# Review of a minibinder for a phage tail assembly protein

The target is a phage tail assembly protein from Ignatzschineria rhizosphaerae.

Target sequence: MSKKEEKINETITGVTLKLDEPVMIGEKEYTEITLKKPLAGNLKGISITQLQSGDTQQVMNFVSAVSDWPLPSVERLSLGDLNMINNIVLGFLFPKNLNDLVKGLQESGAEIQLLTTQAM

Starting binder sequence: SKEEELKKLLEENEKFSKESRAGLIKLFKKDDDDEETSKKLRDLMKKIYKHSKRFQKRKREIAARQ

Folding the sequences together gives this model.
Amino acid sequence: MSKKEEKINETITGVTLKLDEPVMIGEKEYTEITLKKPLAGNLKGISITQLQSGDTQQVMNFVSAVSDWPLPSVERLSLGDLNMINNIVLGFLFPKNLNDLVKGLQESGAEIQLLTTQAM
Amino acid sequence: SKEEELKKLLEENEKFSKESRAGLIKLFKKDDDDEETSKKLRDLMKKIYKHSKRFQKRKREIAARQ
């Protein structure tokens, strides 16, 4: 009963990923990034087709739009972390699959968390 | 050379990333929301994570050589 995951598929609000290579933004070190579930406003000026194809500029623009990170800081992500984030971004575009995507990463040892209305 | 090894590593990573993304999209677009598709998705993400860890380790190894 300690693992009561009621409503997790109905109320996902975001994903937090622990980074392999932390990023310095000003004087602050970020060891993780949180991507919020996108709203229509977060997609303003973003090509969904290019985002689905994994266009690097569009992915970085999306990440900045749904996180607390300004674009220049997103541009400092390591390639490995950006690649992983790109897969998560794809999960937000096909949200019925997001839970399985995150579970697969967790089962492999990734430090990744689904954020839900219960946890928030 | 280190530069040549890094360039090859980056090319291999780009190829893997393109192939895995195509695989993810194919699974996402199936009308068959069943347990087999769910397992295939989780298995693909497992492969992606393992590749990511190998890529990051090799990149650090190449960078550490002086």
């Amino acid at each position: 009963m300690s693992k009561k995951e009621e409503k997790i598929n109905e109320t996902i609000t975001g994903v937090t990923l622990k980074l392999d290579e932390p990023v310095m933004i000003g004087e602050k070190e970020y060891t993780e990034i949180t991507l919020k579930k996108p709203l229509a406003g977060n997609l303003k000026g973003i090509s969904i087709t290019q985002l689905q194809s994994g266009d690097t500029q569009q992915v970085m623009n999306f990440v900045s739009a749904v996180s607390d990170w300004p674009l220049p800081s997103v541009e400092r992500l390591s390639l490995g972390d950006l690649n992983m984030i790109n897969n998560i971004v794809l999960g937000f575009l096909f949200p019925k699959n997001l839970n399985d995507l995150v579970k697969g990463l967790q089962e492999s040892g990734a430090e990744i968390q689904l954020l839900t209305t219960q946890a928030m | 050379s280190k530069e040549e090894e890094l360039k090859k590593l980056l090319e291999e990573n780009e190829k893997f990333s393109k192939e895995s993304r195509a695989g993810l999209i194919k699974l996402f677009k199936k009308d068959d929301d069943d347990e087999e598709t769910s397992k295939k998705l989780r298995d693909l993400m497992k492969k992606i994570y393992k590749h990511s860890k190998r890529f990051q380790k090799r990149k650090r190894e190449i960078a550490a050589r002086q």

All structures and outcomes described here come from computation, and none has been measured experimentally.

## R42S and Q56H

In the starting binder, which is the first reference, Arg42 forms salt bridges with target Asp100 and Glu107 and lies against Lys103 and Gly104. Binder Gln56 touches target Asp20. With R42S and Q56H, the predicted interaction is weakened.

Ser42 makes no lasting contact, while His56 spreads across target Asp20, Glu21, Gly80 and Asp81 and hydrogen-bonds to Ser78. These additions probably cannot offset removing a positive charge beside two acidic residues. The reference stays.

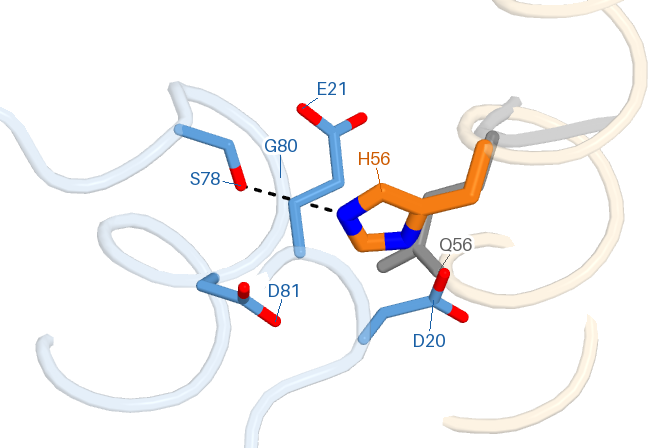
Q56H with target Asp20, Glu21, Ser78, Gly80 and Asp81, showing the old side chain in gray, the new one in orange and target residues in blue. These views use one predicted model apiece and draw its polar contacts as dashes; the text goes by what most predictions agree on, which may be fewer bonds.

## R42Y and Y49H

This variant replaces the salt-bridging Arg42 along with binder Tyr49, which rests on target Leu105, Ser108, Gly109 and Ala110. Predicted affinity worsens.

His49 keeps those neighbors, adds target Met84 and hydrogen-bonds to Ser108. Tyr42 preserves the arginine's packing but forms neither salt bridge, so the missing charge is the likelier cause. Both mutations are dropped.

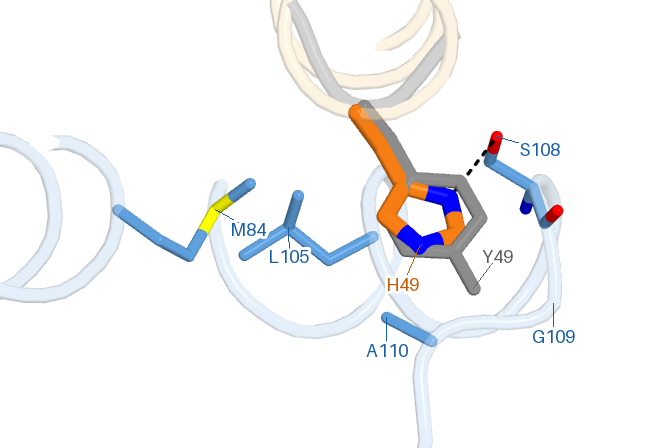
Y49H beside target Met84, Leu105, Ser108, Gly109 and Ala110.

## S17N and I25L

Binder Ser17 only grazes target Asn83, and binder Ile25 sits against target Leu90. The S17N and I25L variant is predicted to bind more strongly than the reference, and takes its place.

Asn17 now rests against Asn83, Leu25 reaches target Phe94 as well as Leu90, and binder Phe28 gains target Gly91. The longer amide and the differently branched leucine plausibly fit the first helix more closely to the target, though their contributions cannot be separated.

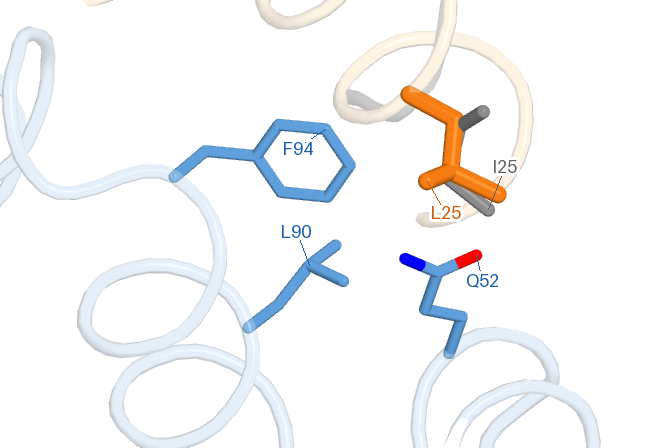
I25L with target Gln52, Leu90 and Phe94.

## D31E and R42K

Asp31, in the binder's loop, pairs with target Lys96, while binder Arg42 pairs with target Asp100 and Glu107. Compared with the reference, the binder carrying D31E and R42K shows essentially no change in predicted affinity.

Glu31 hardly reaches Lys96, and Lys42 lies along target Asp100, Lys103 and Gly104 without salt bridges. A long, positive side chain at position 42 may matter more than exact pairing. The variant is not kept.

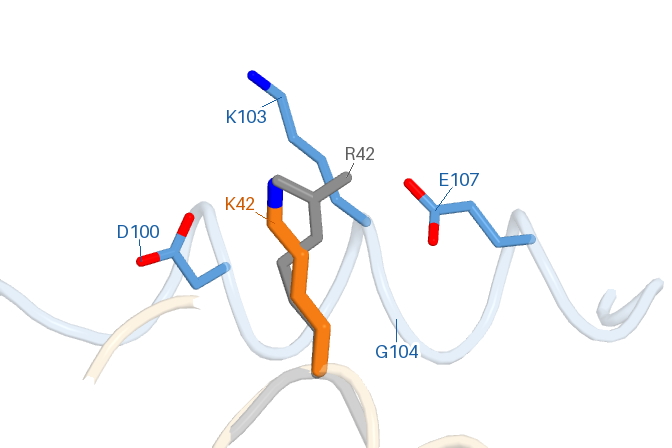
R42K with target Asp100, Lys103, Gly104 and Glu107.

## N17G and Q56E

Binder Asn17 contacts target Asn83, and binder Gln56 contacts target Asp20 and Gly80. Due to N17G and Q56E, the modelled interaction is undermined.

Gly17 loses its contact. Glu56 hydrogen-bonds to the Gly80 backbone but brings negative charge near target Glu21, and binder Arg60 loses its salt bridge to Asp20. Charge repulsion and glycine's poor helix propensity could each contribute.

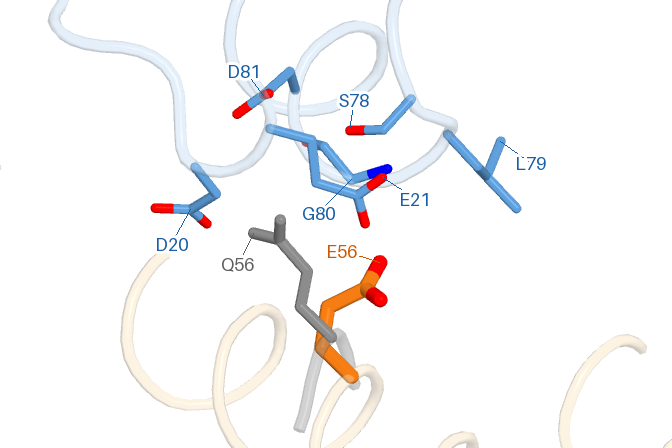
Q56E among target Asp20, Glu21 and Ser78 through Asp81.

## N13T and R21F

These mutations replace binder Asn13, which skims target Leu79 and Asn83, and binder Arg21. The arginine hydrogen-bonds to target Asn86 and the backbones of Leu51 and Gln52, and lies on Ser53, Gly54 and Leu90. Predicted affinity is roughly maintained.

Thr13 has no stable partner. Phe21 covers much of the arginine's site without hydrogen bonds, while binder Leu25 and Phe28 gain target Gln52 and Leu101, respectively. Added packing may compensate for the lost polar bonds. The reference is unchanged.

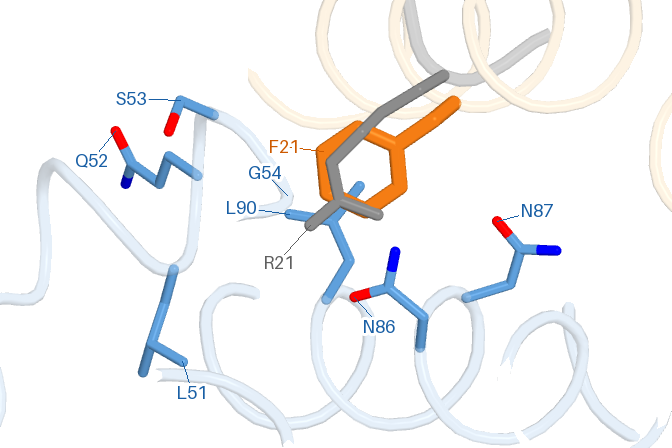
R21F with target Leu51 through Gly54, Asn86 and Leu90.

## S38N and F55L

Binder Ser38 hydrogen-bonds to target Asp100, and binder Phe55 covers target Leu79 and Gly80. The S38N and F55L variant is expected to bind about as strongly as the reference.

Asn38 touches Asp100 without the hydrogen bond, and Leu55 keeps only Leu79. Binder Ser52 picks up target Gly80 and Met84 as the first helix sheds some contacts, so gains and losses may cancel. Neither mutation is retained.

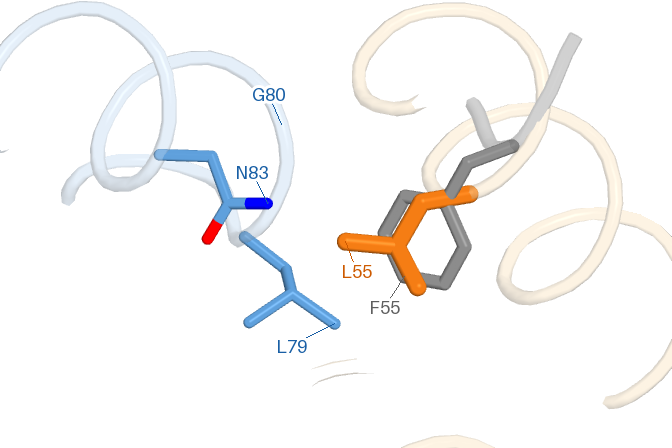
F55L beside target Leu79, Gly80 and Asn83.

## S38G and M45F

Binder Met45 nestles against target Leu101, Gly104 and Leu105, two helical turns from Ser38 and its bond to target Asp100. Relative to the reference, the binder with S38G and M45F shows a large loss of predicted affinity.

Gly38 scarcely meets Asp100. Phe45 keeps both leucines but exchanges Gly104 for target Asn87. A rigid ring may fit poorly where flexible methionine lies close to the target helix, and glycine may also loosen the binder's own helix.

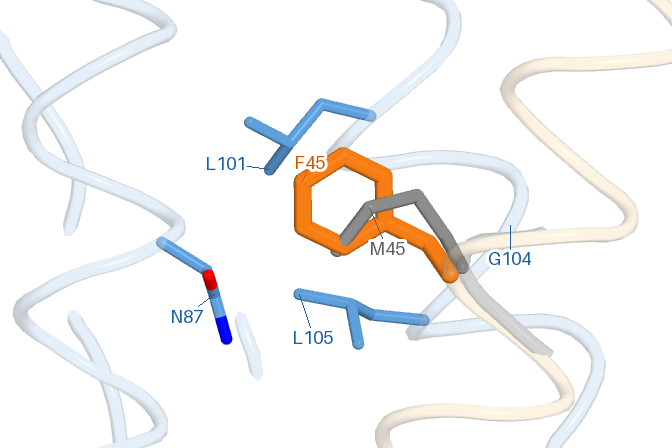
M45F with target Asn87, Leu101, Gly104 and Leu105.

## R21H and Q56M

Binder Arg21 hydrogen-bonds to target Leu51, Gln52 and Asn86, while binder Gln56 leans on target Asp20 and Gly80. With R21H and Q56M, the computed interaction is largely undisturbed.

His21 keeps the backbone bond to Gln52 and contact with target Ser53 and Leu90. Met56 has the same partners as the glutamine. Neither the full arginine network nor the amide appears essential, but the reference stays.

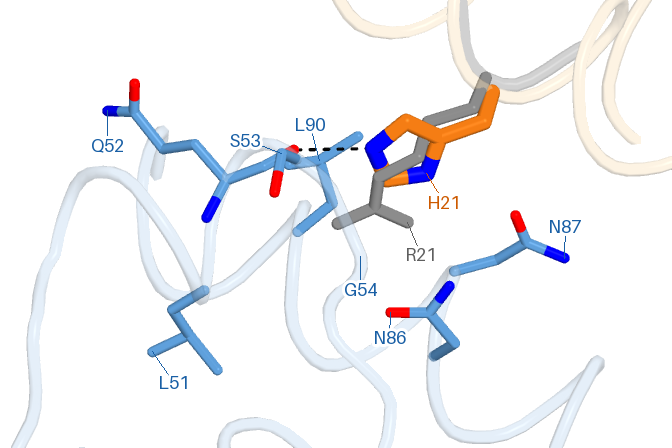
R21H with target Leu51 through Gly54, Asn86 and Leu90.

## M45V and Q56Y

Here the binder changes at Met45, which meets target Leu101, Gly104 and Leu105, and at Gln56, which meets target Asp20 and Gly80. Computed affinity worsens.

Val45 keeps the same neighbors, and Tyr56 settles on target Leu79, Gly80 and Asn83. Binder Asn17, Leu24 and Ile48 lose target Asn83, Asn87 and Met84, respectively. The short, branched valine may fill its site less well, or the bulky tyrosine may shift the binder.

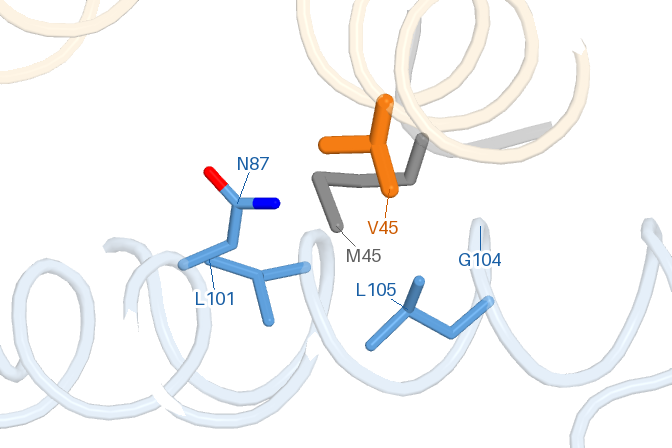
M45V with target Asn87, Leu101, Gly104 and Leu105.

## E5M and I48V

Binder Glu5 has no persistent contact, whereas binder Ile48 sits against target Met84 and Asn87. The E5M and I48V variant is predicted to bind less strongly than the reference.

Met5 likewise finds no partner. Val48 keeps Met84 but no longer reaches Asn87, and binder Tyr49 loses target Leu105. Shortening position 48 by one carbon is the more likely cause, suggesting that this spot needs to be well filled.

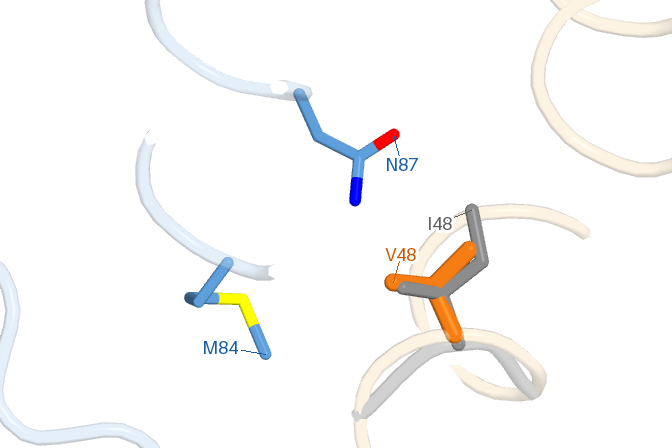
I48V beside target Met84 and Asn87.

## D31W and K46D

Binder Asp31 forms a salt bridge with target Lys96. Binder Lys46 forms another with target Glu107 and also touches Gly104. Against the reference, the binder carrying D31W and K46D shows no appreciable change in modelled affinity.

Trp31 merely brushes Lys96, and Asp46 hydrogen-bonds to target Ser108. Binder Tyr49 trades contact with target Leu105 for a bond to the Gly109 backbone. Both salt bridges seem dispensable, or the new bonds make up for them. The variant is set aside.

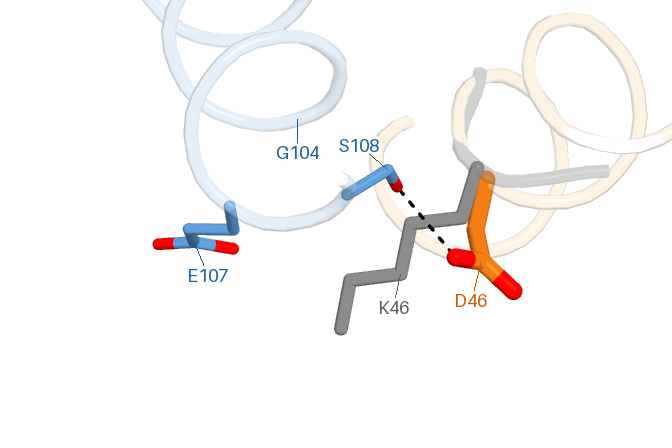
K46D with target Gly104, Glu107 and Ser108.

## L41Y and M45F

Binder Leu41 lies against target Asn97 and Asp100, and Met45, one turn along, against target Leu101, Gly104 and Leu105. Due to L41Y and M45F, the predicted interaction is severely undermined.

The binder cannot be placed reliably on the target, so no contacts are available to explain the result. Two aromatic rings may overcrowd this face. Both variants containing M45F fare badly, which casts suspicion on it without isolating it.

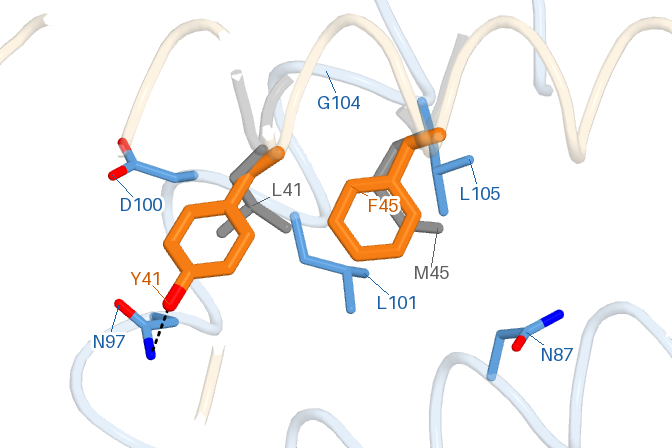
L41Y and M45F with target Asn97, Asp100, Leu101, Gly104 and Leu105.

## D33Q and K53M

This variant alters binder Asp33, a loop residue with no regular target partner, and binder Lys53, which forms a salt bridge with target Asp20. Expected affinity holds about level.

Gln33 comes only marginally into contact with target Lys96 and Asn97. Met53 disengages, and binder Arg42 loses its bridge to target Glu107. These ion pairs seem to add little, perhaps because water competes for them. The reference stays.

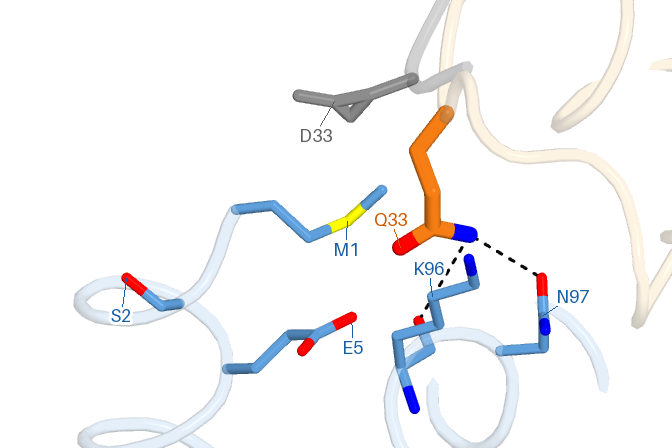
D33Q with target Met1, Ser2, Glu5, Lys96 and Asn97.

## S38K and L41I

Binder Ser38 hydrogen-bonds to target Asp100, and binder Leu41 touches target Asn97 and Asp100. The S38K and L41I variant is computed to bind more strongly than the reference, and both mutations are carried forward.

Lys38 lies against Asp100 without a salt bridge, and Ile41 keeps the leucine's partners. Binder Phe28 leaves target Gly91, gaining Leu101 and a backbone hydrogen bond to Asn97, while binder Arg42 loses its bridge to target Glu107. Extra positive charge near Asp100 or better seating of Phe28 could explain the gain, but neither mutation can be credited alone.

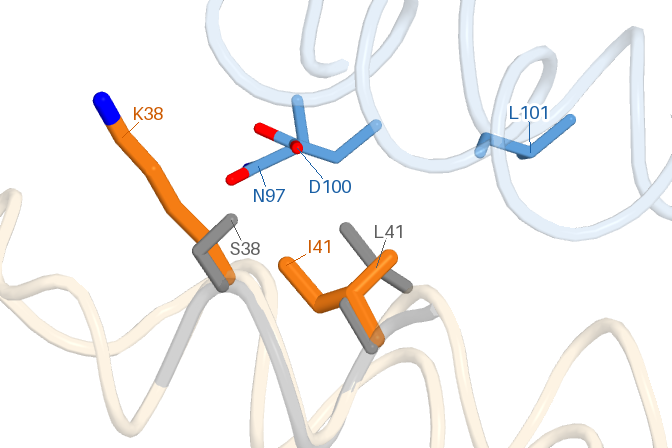
S38K and L41I with target Asn97, Asp100 and Leu101.

## R42N and Q56Y

In the new reference, Arg42 pairs with target Asp100 and runs along Lys103 and Gly104, while binder Gln56 touches target Asp20 and Gly80. By comparison, the binder with R42N and Q56Y shows a large loss of predicted affinity.

Asn42 makes only a hydrogen bond to target Glu107. Tyr56 rests on target Leu79 and Gly80, bonding to the Leu79 backbone. As in the earlier Q56Y variant, binder Asn17 and Ile48 lose target Asn83 and Met84. Lost charge and displacement by the tyrosine may compound each other.

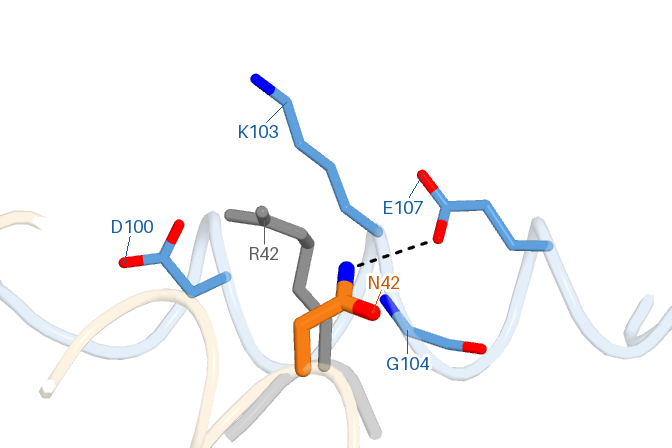
R42N with target Asp100, Lys103, Gly104 and Glu107.

## Y49H and F55S

Binder Tyr49 covers target Leu105 and Ser108 through Ala110, and binder Phe55 covers target Leu79 and Gly80. With Y49H and F55S, the modelled interaction is essentially undisturbed.

His49 again adds target Met84 and hydrogen bonds to Ser108. Ser55 falls out of contact, while binder Lys59 gains a salt bridge to target Glu21. Either Phe55 contributes little or these gains offset its removal. The variant is not adopted, but it supports R42Y as the cause of the earlier loss involving Y49H.

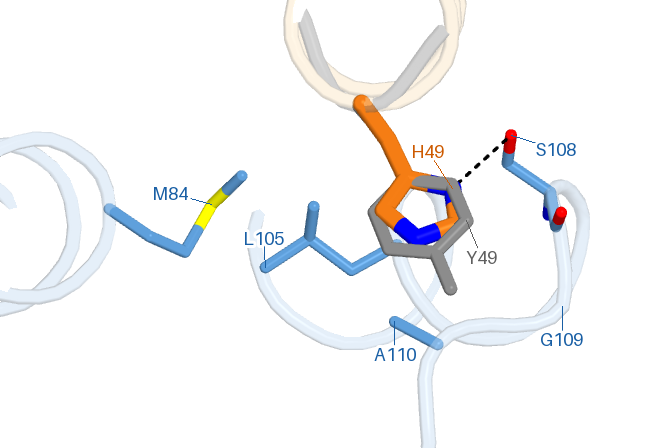
Y49H with target Met84, Leu105 and Ser108 through Ala110.

## K38H and R42Y

These mutations replace binder Lys38, which touches target Asp100, and binder Arg42, which forms a salt bridge with it. Predicted affinity worsens.

His38 hydrogen-bonds to Asp100 and Tyr42 to target Glu107. However, binder Lys46 loses its bridge to Glu107, and binder Phe28 its bond to target Asn97. Hydrogen bonds from largely neutral rings appear to be a poor substitute for positive charge on this acidic stretch.

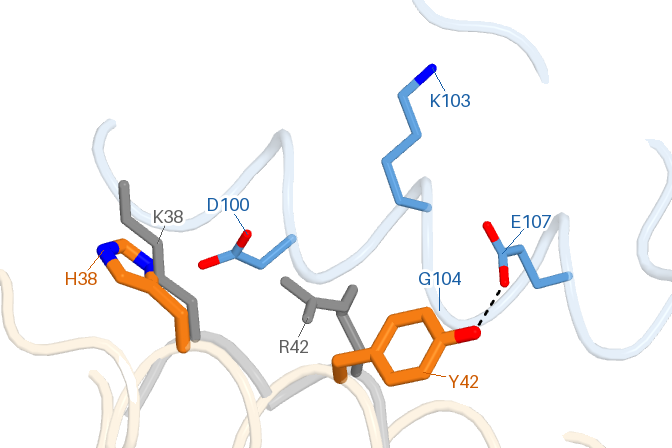
K38H and R42Y with target Asp100, Lys103, Gly104 and Glu107.

## R42K and Y49F

Binder Arg42 pairs with target Asp100, and binder Tyr49 lies over target Leu105 and Ser108 through Ala110. The R42K and Y49F variant is predicted to bind about as strongly as the reference, which is retained.

Lys42 preserves the packing without the salt bridge, and Phe49 keeps all the tyrosine's contacts. The hydroxyl seems unnecessary, and lysine again appears an adequate replacement for arginine.

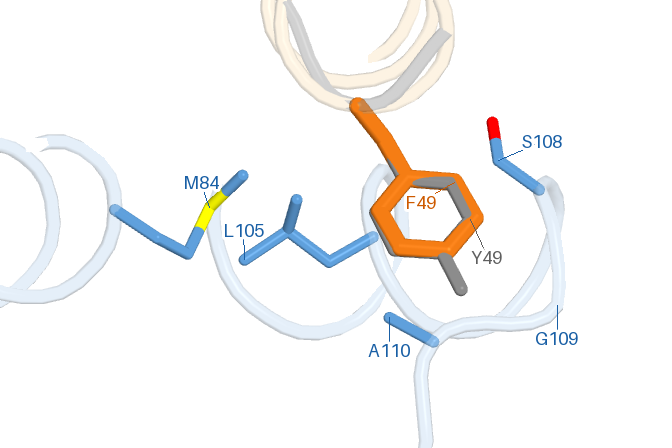
Y49F with target Met84, Leu105 and Ser108 through Ala110.

## The design with S17N, I25L, S38K and L41I

The best design overall carries these four mutations and is predicted to bind far more strongly than the starting binder.

Final binder sequence: SKEEELKKLLEENEKFNKESRAGLLKLFKKDDDDEETKKKIRDLMKKIYKHSKRFQKRKREIAARQ

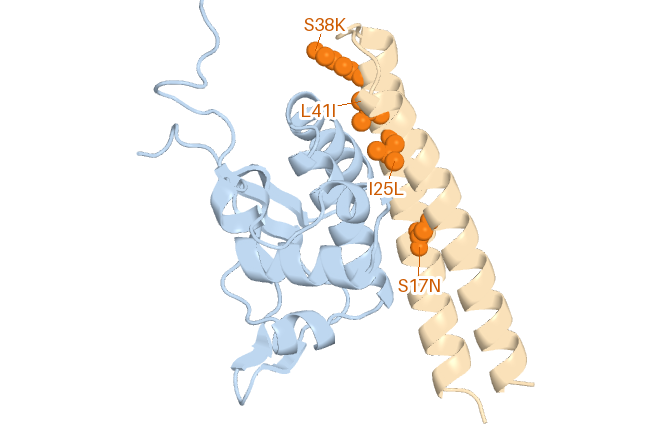
The final complex, with the target in pale blue, the binder in pale orange and the side chains changed from the start as orange spheres.

## What the predictions favor for this target

Because the mutations come in pairs, preferences at single positions are inferences. The predictions favor a closely fitted hydrophobic center. Binder Leu24, Leu25 and Phe28 gather around target Leu90, with the latter two reaching Phe94. On the second helix, Met45 meets target Leu101, Gly104 and Leu105, and binder Ile48 meets target Met84 and Asn87. The favored choices are leucine at binder position 25, methionine at 45 and isoleucine at 41 and 48. Position 49 accepts tyrosine, phenylalanine or histidine.

Around this center, the predictions favor binder Asn17 against target Asn83, and long, positive side chains facing target Asp100: lysine at binder position 38 and arginine or lysine at 42. Binder Arg21 is well connected, yet phenylalanine and histidine are tolerated there. Binder positions 31, 33, 46, 53 and 55 also allow changes, and position 56 suits a flexible, neutral glutamine or methionine.

The changes to avoid are those that accompany weaker predicted binding: loss of positive charge at binder position 42, aromatic bulk at 41 or 45, valine at 45 or 48, glycine at 17 or 38, and glutamate or tyrosine at 56.